# Side-chain recognition between a minibinder and seal leptin

Leptin is a hormone that regulates appetite and energy balance. The target here comes from the harbor seal, Phoca vitulina, and the site is a helical surface where leucines and alanines lie among polar and charged residues.

Target sequence: VPIQRVQDDTKTLIKTIITRINDISPPQGVCSRPRVAGLDFIPRVQSVRTLSGMDQILATYQQILTSLQSRSVVQIANDLANLRALLRLLASAKSCPVPRARGSDTIKGLGNVLRASVHSAEVVALSRLKAALQDMLRQLDRNPGC

Starting minibinder, 87 residues: SEYMSKNFQKFAAEFDDMPGMSSKERKRIIREMKRFIRELKRIVANLEAEEDENDDDLKVELFLARLILGAMEILLKMAEEVEAAAQ

Computed backbone of the complex, before any changes:
Amino acid sequence: VPIQRVQDDTKTLIKTIITRINDISPPQGVCSRPRVAGLDFIPRVQSVRTLSGMDQILATYQQILTSLQSRSVVQIANDLANLRALLRLLASAKSCPVPRARGSDTIKGLGNVLRASVHSAEVVALSRLKAALQDMLRQLDRNPGC
Amino acid sequence: SEYMSKNFQKFAAEFDDMPGMSSKERKRIIREMKRFIRELKRIVANLEAEEDENDDDLKVELFLARLILGAMEILLKMAEEVEAAAQ
């Protein structure tokens, strides 16, 4: 099975995750926008050109979504785990170094903020995750580095 | 689905460590990968037998099972190449 098929399946999984996000949080008019103050720990969209950068962003979202303890997002967190494994396989096929950055797994203040703002954190996290996934779709066509 | 994902992630991580392992340990991991692939094939066959055009959750689960199976077949081939090169 050629590695191109794995890359194509990775893109299809990303599209599947985006569909799930849309099902949970349908697009609304501008008058439903959540307040974003105090949510800077949730990554904002940046163009990411490496597989390791994509994995780091997904790890952060996986941690955020798991911490919400919301039944509506549990499948999305599981989908992110599958996506990360596929990105790992692509990285391995390119002989990329194994990432070992253990200390970056802790998001300071996450538990306290989430207790006070779970709904807002979920809405913002899903919106920003969707935008990050859309960027990753574009970047996968451009042969990302390690 | 969590079972398939956890095993796929485990084998991907073990593959990263394979060049530093003994031949005995690499061969053991390869046997475990083959066992998991057989299980994935059974899971896919069961899901295909139960496929319902109107069950979107079943369609997604079948997609995920096929995706992980294909990825594992590639991972196994690469693992076998690492072991063969070490001979």

All contacts and outcomes described here come from a structure prediction model, not from measurement, and real binding may differ.

The starting binder engages leptin through its first and third helices. On helix 1, F8 rests on leptin A85 and L86, and F15 on leptin S92. Binder S5 and Q9 hydrogen-bond to leptin N82 and the A81 backbone, respectively, while binder D16 pairs with leptin R88. Helix 3 lays F63, L67, I74, L75 and M78 across a surface that includes leptin V6, L13, L86 and L89. This design is the first baseline, and any variant that beats the baseline replaces it.

Variant 1. F63L underperforms in silico. On helix 3, the phenylalanine spans leptin T12 and L13, whereas leucine reaches only T12. Binder L67 picks up leptin L13 but leaves L86, and binder L75 loses leptin L89. The larger ring probably supports packing along the helix.

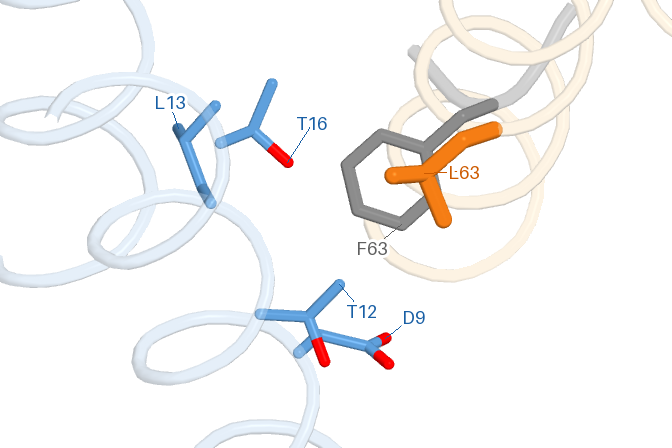
F63L near leptin T12 and L13, with the old side chain gray, the new one orange and target residues blue. Only one of the repeated predictions is pictured each time, with dashes for its possible hydrogen bonds; the discussion ignores those that don't recur across predictions.

Variant 2. A49G/E51S/L58N/I74A probably comes out behind in the prediction. Only binder position 74, on helix 3, has steady contact with the target: isoleucine lies against leptin P2 and V6, while alanine meets just V1. Reduced nonpolar coverage is a plausible cost, though the other substitutions may contribute.

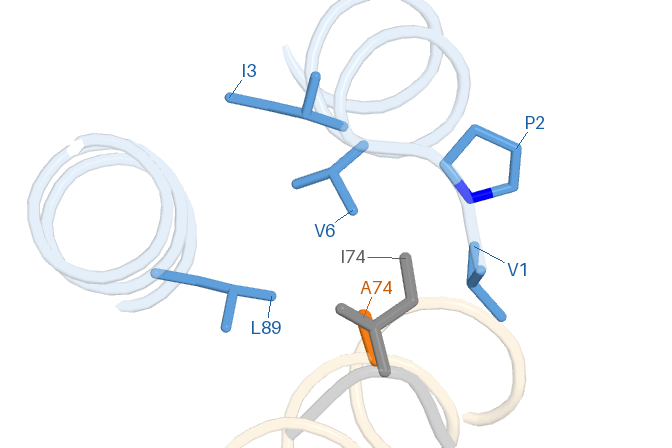
I74A beside leptin V1, P2 and V6.

Variant 3. D17E outperforms the baseline in silico and is carried forward. This helix 1 substitution keeps the negative charge and adds a methylene group. Neither side chain touches leptin consistently, so the contacts do not explain the gain.

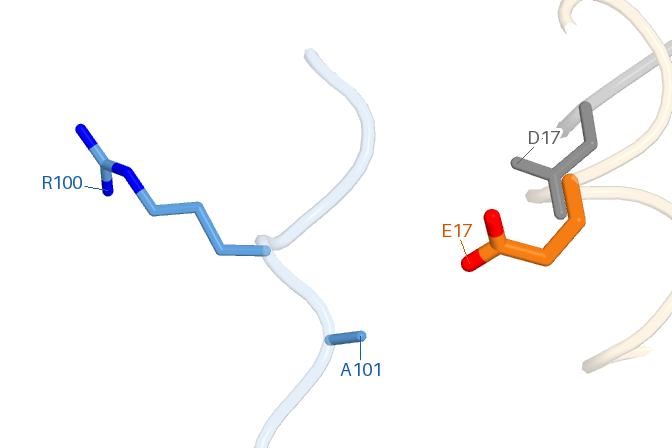
D17E with leptin R100 and A101.

Variant 4. With F8M, the design falls far behind in the prediction. The helix 1 phenylalanine covers leptin A85 and L86, but the methionine variant cannot be placed reliably on the target. A flexible, unbranched chain may fit this patch poorly despite being hydrophobic.

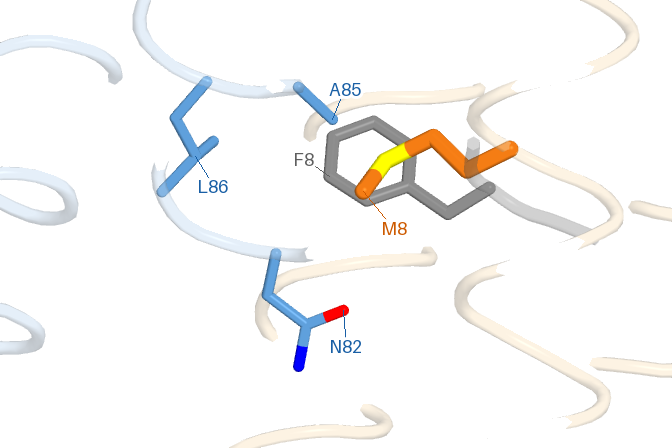
F8M with leptin N82, A85 and L86.

Variant 5. F8L/Q9S/G70Q/A71V underperforms by a wide margin in silico. The binder docks differently: its residues 8 and 9 leave leptin A81, A85 and L86 for I107 and the K108 backbone. On helix 3, Q70 now meets leptin F41, and V71 meets leptin L110 and V113. Enlarging two small residues that only grazed the target may crowd the original fit, but no single substitution can be blamed.

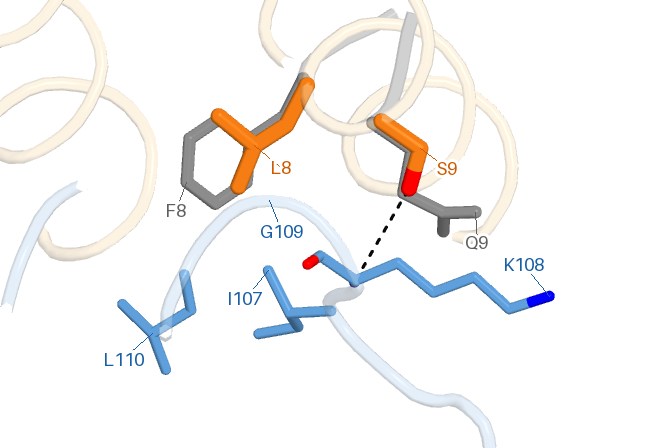
F8L and Q9S near leptin I107 and K108, with the old binder laid onto the new pose.

Variant 6. A13E/F15Y/L64Y/I74V comes out slightly ahead in the prediction and becomes the baseline. On helix 3, L64 only skims the target, whereas tyrosine hydrogen-bonds to leptin R20 and D79, charged partners that suit its hydroxyl. Binder V74 keeps leptin V6 but gives up P2. On helix 1, E13 brushes leptin R88, and Y15 touches leptin S92 more lightly than phenylalanine did. The small gain belongs to the set as a whole.

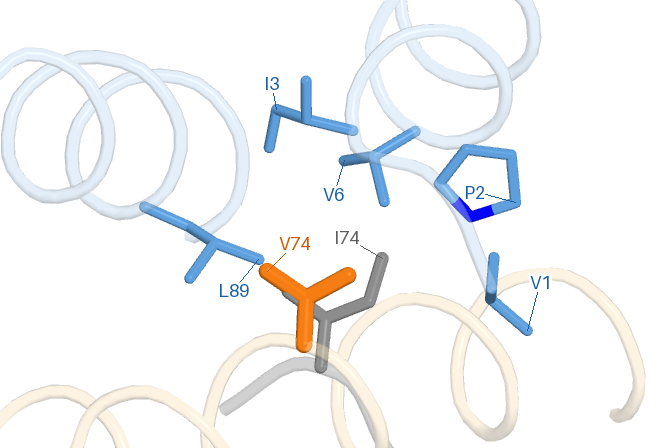
I74V among leptin P2, V6 and L89.

Variant 7. G20F/E51L/Y64L/E81K runs level with the baseline in silico and is not retained. Binder position 64 loses its hydrogen bonds to leptin R20 and D79. Binder F20 grazes leptin R100, and binder positions 51 and 81 still lack steady contact. Meanwhile helix 1 trades bonds to leptin N82 for bonds to N78, and its E13 forms a salt bridge with leptin R88, so gains may offset losses.

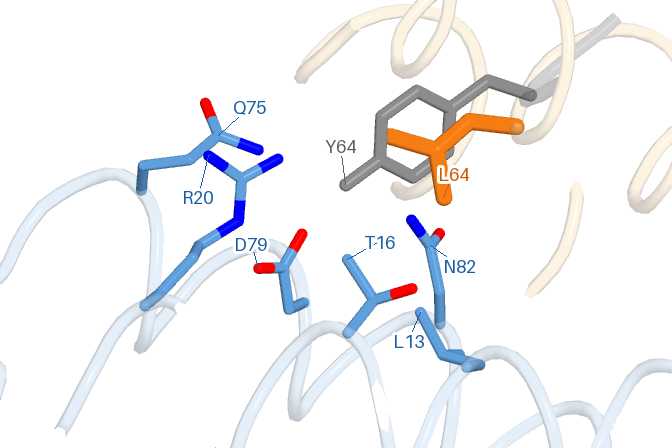
Y64L facing leptin R20, Q75 and D79.

Variant 8. F8P leaves the design far behind in the prediction. The binder shifts to another pose, with its residue 8 against leptin L110 instead of A85 and L86. Proline lacks both the aromatic surface and the backbone NH used in helical hydrogen bonding, so it may disturb helix 1 as well as the packing.

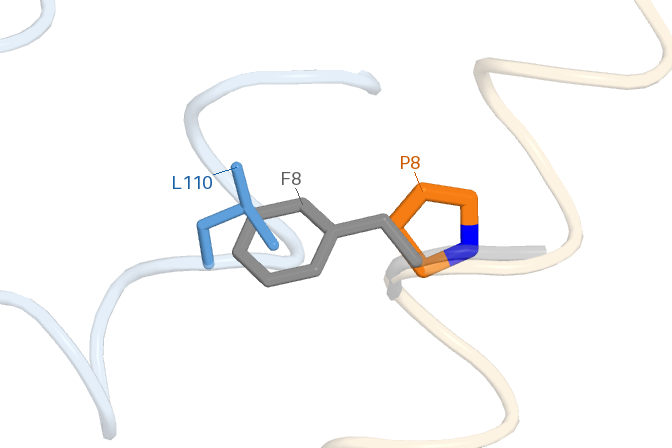
F8P near leptin L110, with the old binder superimposed on the new pose.

Variant 9. D16E/K77Q/V82E slightly outperforms the baseline in silico, and all three substitutions are kept. In the outgoing baseline, binder D16 touches leptin V98 but no longer pairs with R88. Glutamate makes both contacts, plausibly because its carboxylate reaches farther. Positions 77 and 82 on helix 3 have no steady partner on leptin, although an indirect contribution cannot be excluded.

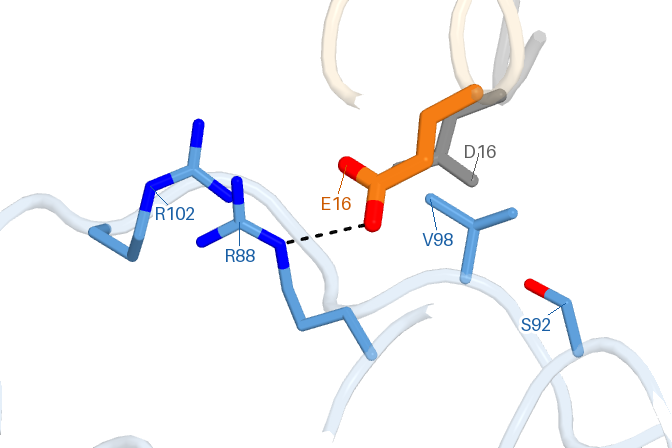
D16E beside leptin R88 and V98.

Variant 10. Y64L alone makes no appreciable difference in the prediction, and tyrosine stays. The hydrogen bonds to leptin R20 and D79 again give way to glancing contacts. Binder Q9 loses its partners, while binder A12 and E13 settle against leptin A85 and R88. The tyrosine's bonds therefore appear dispensable in this baseline, however well matched they look.

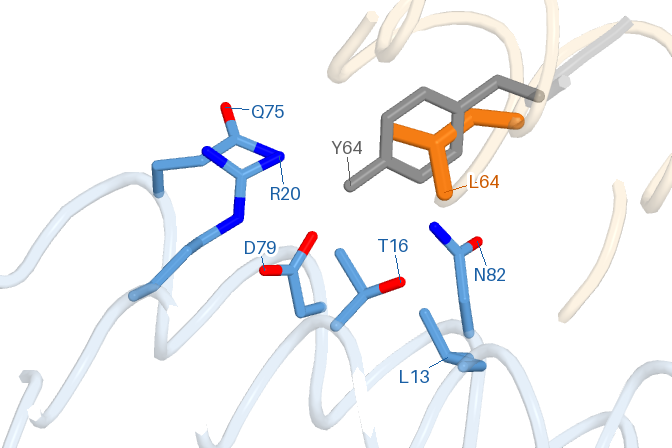
Y64L with leptin L13, R20, D79 and N82.

Variant 11. E2D/S5E/I43K roughly ties the baseline in silico and is set aside. On helix 1, E5 preserves the serine's hydrogen bonds to leptin N78 and N82 and adds packing against N82. It also brings negative charge close to leptin D79, which may cancel any benefit. Binder D2 only brushes leptin N78, and K43 on helix 2 has no lasting target contact.

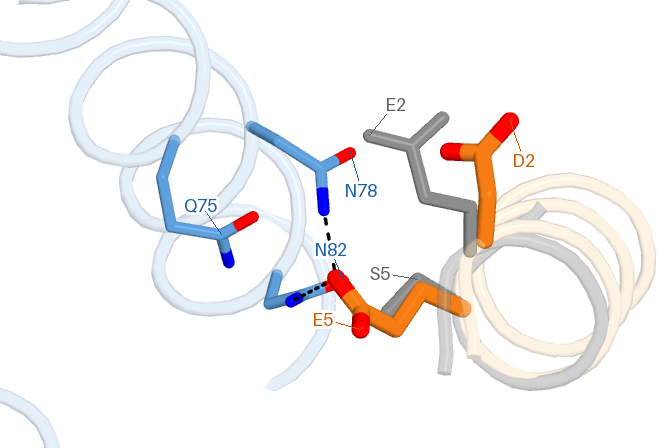
S5E and E2D near leptin Q75, N78 and N82.

Variant 12. F8L finishes about even in the prediction, so phenylalanine remains. Leucine holds leptin A85 but loses L86; among other shifts, binder E13 gains a salt bridge with leptin R88. An aromatic ring thus seems unnecessary here, and branched leucine may fill the space better than methionine. The result also suggests that F8L alone does not account for variant 5, although the baseline has since changed.

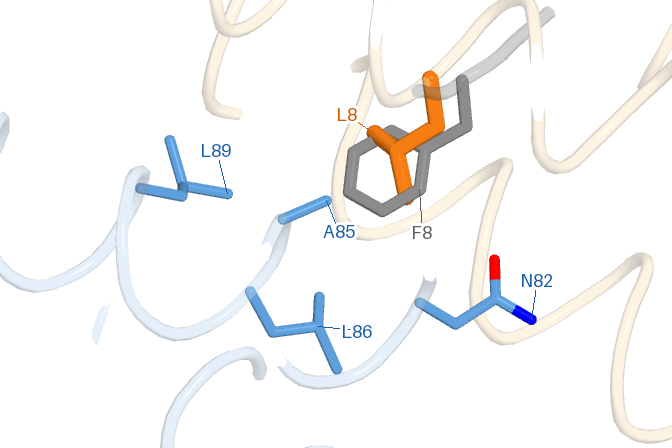
F8L against leptin A85, L86 and L89.

Variant 13. A12I/L67Y/E73V underperforms severely in silico. In the baseline, binder A12 just reaches leptin A85, binder L67 lies against leptin D9 and L86, and binder E73 touches leptin V1. The variant has no dependable docking arrangement. Added bulk at binder position 12 or 67 could prevent the helices from seating, but the effects are not separated.

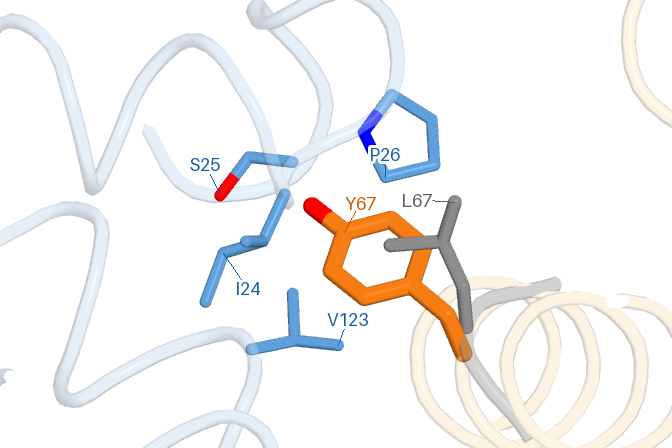
L67Y with leptin I24, S25, P26 and V123, the old binder overlaid on the new pose.

Variant 14. E16D/Y64L/E82V comes out far behind in the prediction. Binder D16 still pairs with leptin R88 and touches V98, and binder position 82 still has no steady contact. The bonds to leptin R20 and D79 disappear, but that loss is tolerated in variant 10. The contacts do not explain so large a drop, and the three returns to starting residues may matter jointly.

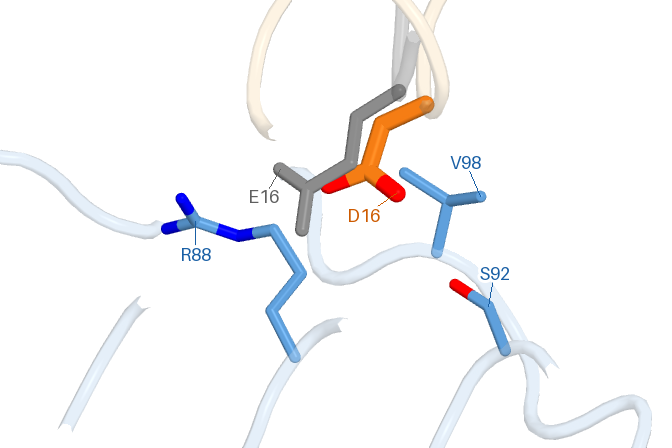
E16D beside leptin R88, S92 and V98.

Variant 15. Q9D/Y15L/G70K/M78K greatly underperforms in silico. The pose changes, taking binder residue 9 from leptin A81 and N82 to I107, K108 and G109. Binder residue 78 leaves leptin L89, S92 and A93 for A116, binder K70 meets leptin F41, and binder L15 has no steady partner. Lysine would be a poor match for the largely nonpolar patch that methionine covers, though any of the four changes could contribute.

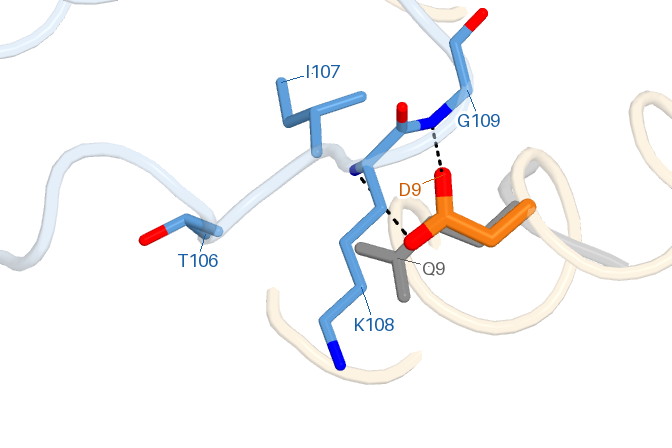
Q9D near leptin I107, K108 and G109, with the old binder laid onto the new pose.

Variant 16. With E16W, the design comes out behind in the prediction. Tryptophan spreads over leptin R88, V98 and P99 but cannot form the glutamate's salt bridge. Even with a new pairing between binder E17 and leptin R100, the added surface apparently fails to make up for the lost charge.

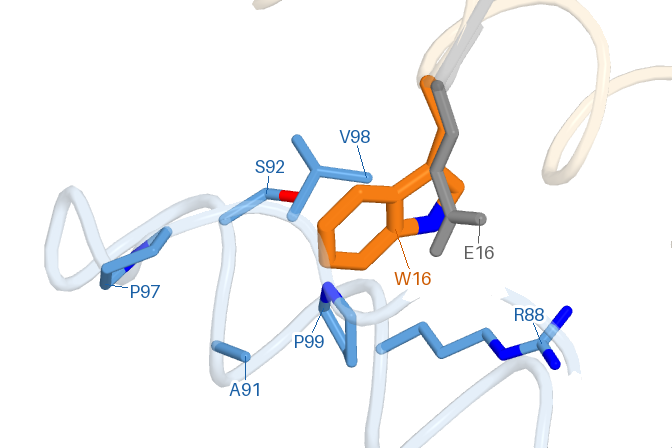
E16W against leptin R88, V98 and P99.

The best design overall is variant 9, which carries A13E/F15Y/D16E/D17E/L64Y/I74V/K77Q/V82E. It far outperforms the starting binder in silico, and its interface is predicted with confidence.

Final sequence: SEYMSKNFQKFAEEYEEMPGMSSKERKRIIREMKRFIRELKRIVANLEAEEDENDDDLKVELFYARLILGAMEVLLQMAEEEEAAAQ

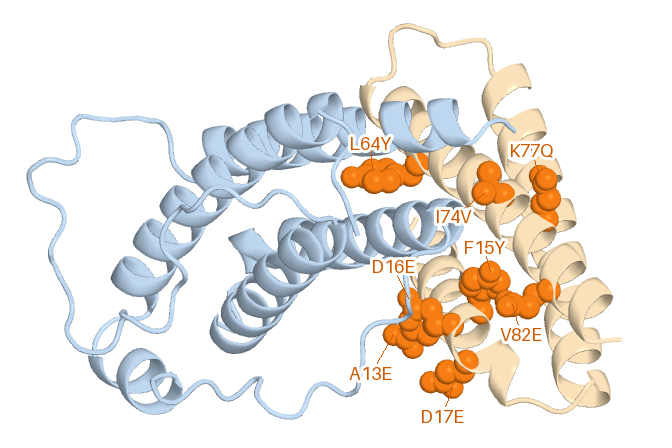
The final complex, with leptin pale blue, the binder pale orange and side chains that differ from the start as orange spheres.

Against this leptin surface, the predictions favor a nonpolar center bordered by polar contacts. Binder position 8 covers the patch around leptin A85 and accepts phenylalanine or leucine, but not methionine or proline. On helix 3, phenylalanine is preferred to leucine at 63, while L67, V74, L75 and M78 cover leptin V6, L86, L89 and A93. At the border, binder S5 and Q9 supply hydrogen bonds around leptin N78 and N82, and an acidic residue at binder position 16 suits leptin R88 better than tryptophan does. Binder Y64 reaches leptin R20 and D79, although leucine does about as well as a lone substitution.

The predictions disfavor combinations that enlarge binder positions 12 and 67 or 70 and 71, or that put lysine at 70 and 78, and probably the one that trims 74 to alanine. These cautions rest on grouped substitutions and cannot be pinned on individual residues. Glutamate is also favored at binder position 17, even though it has no steady partner on leptin.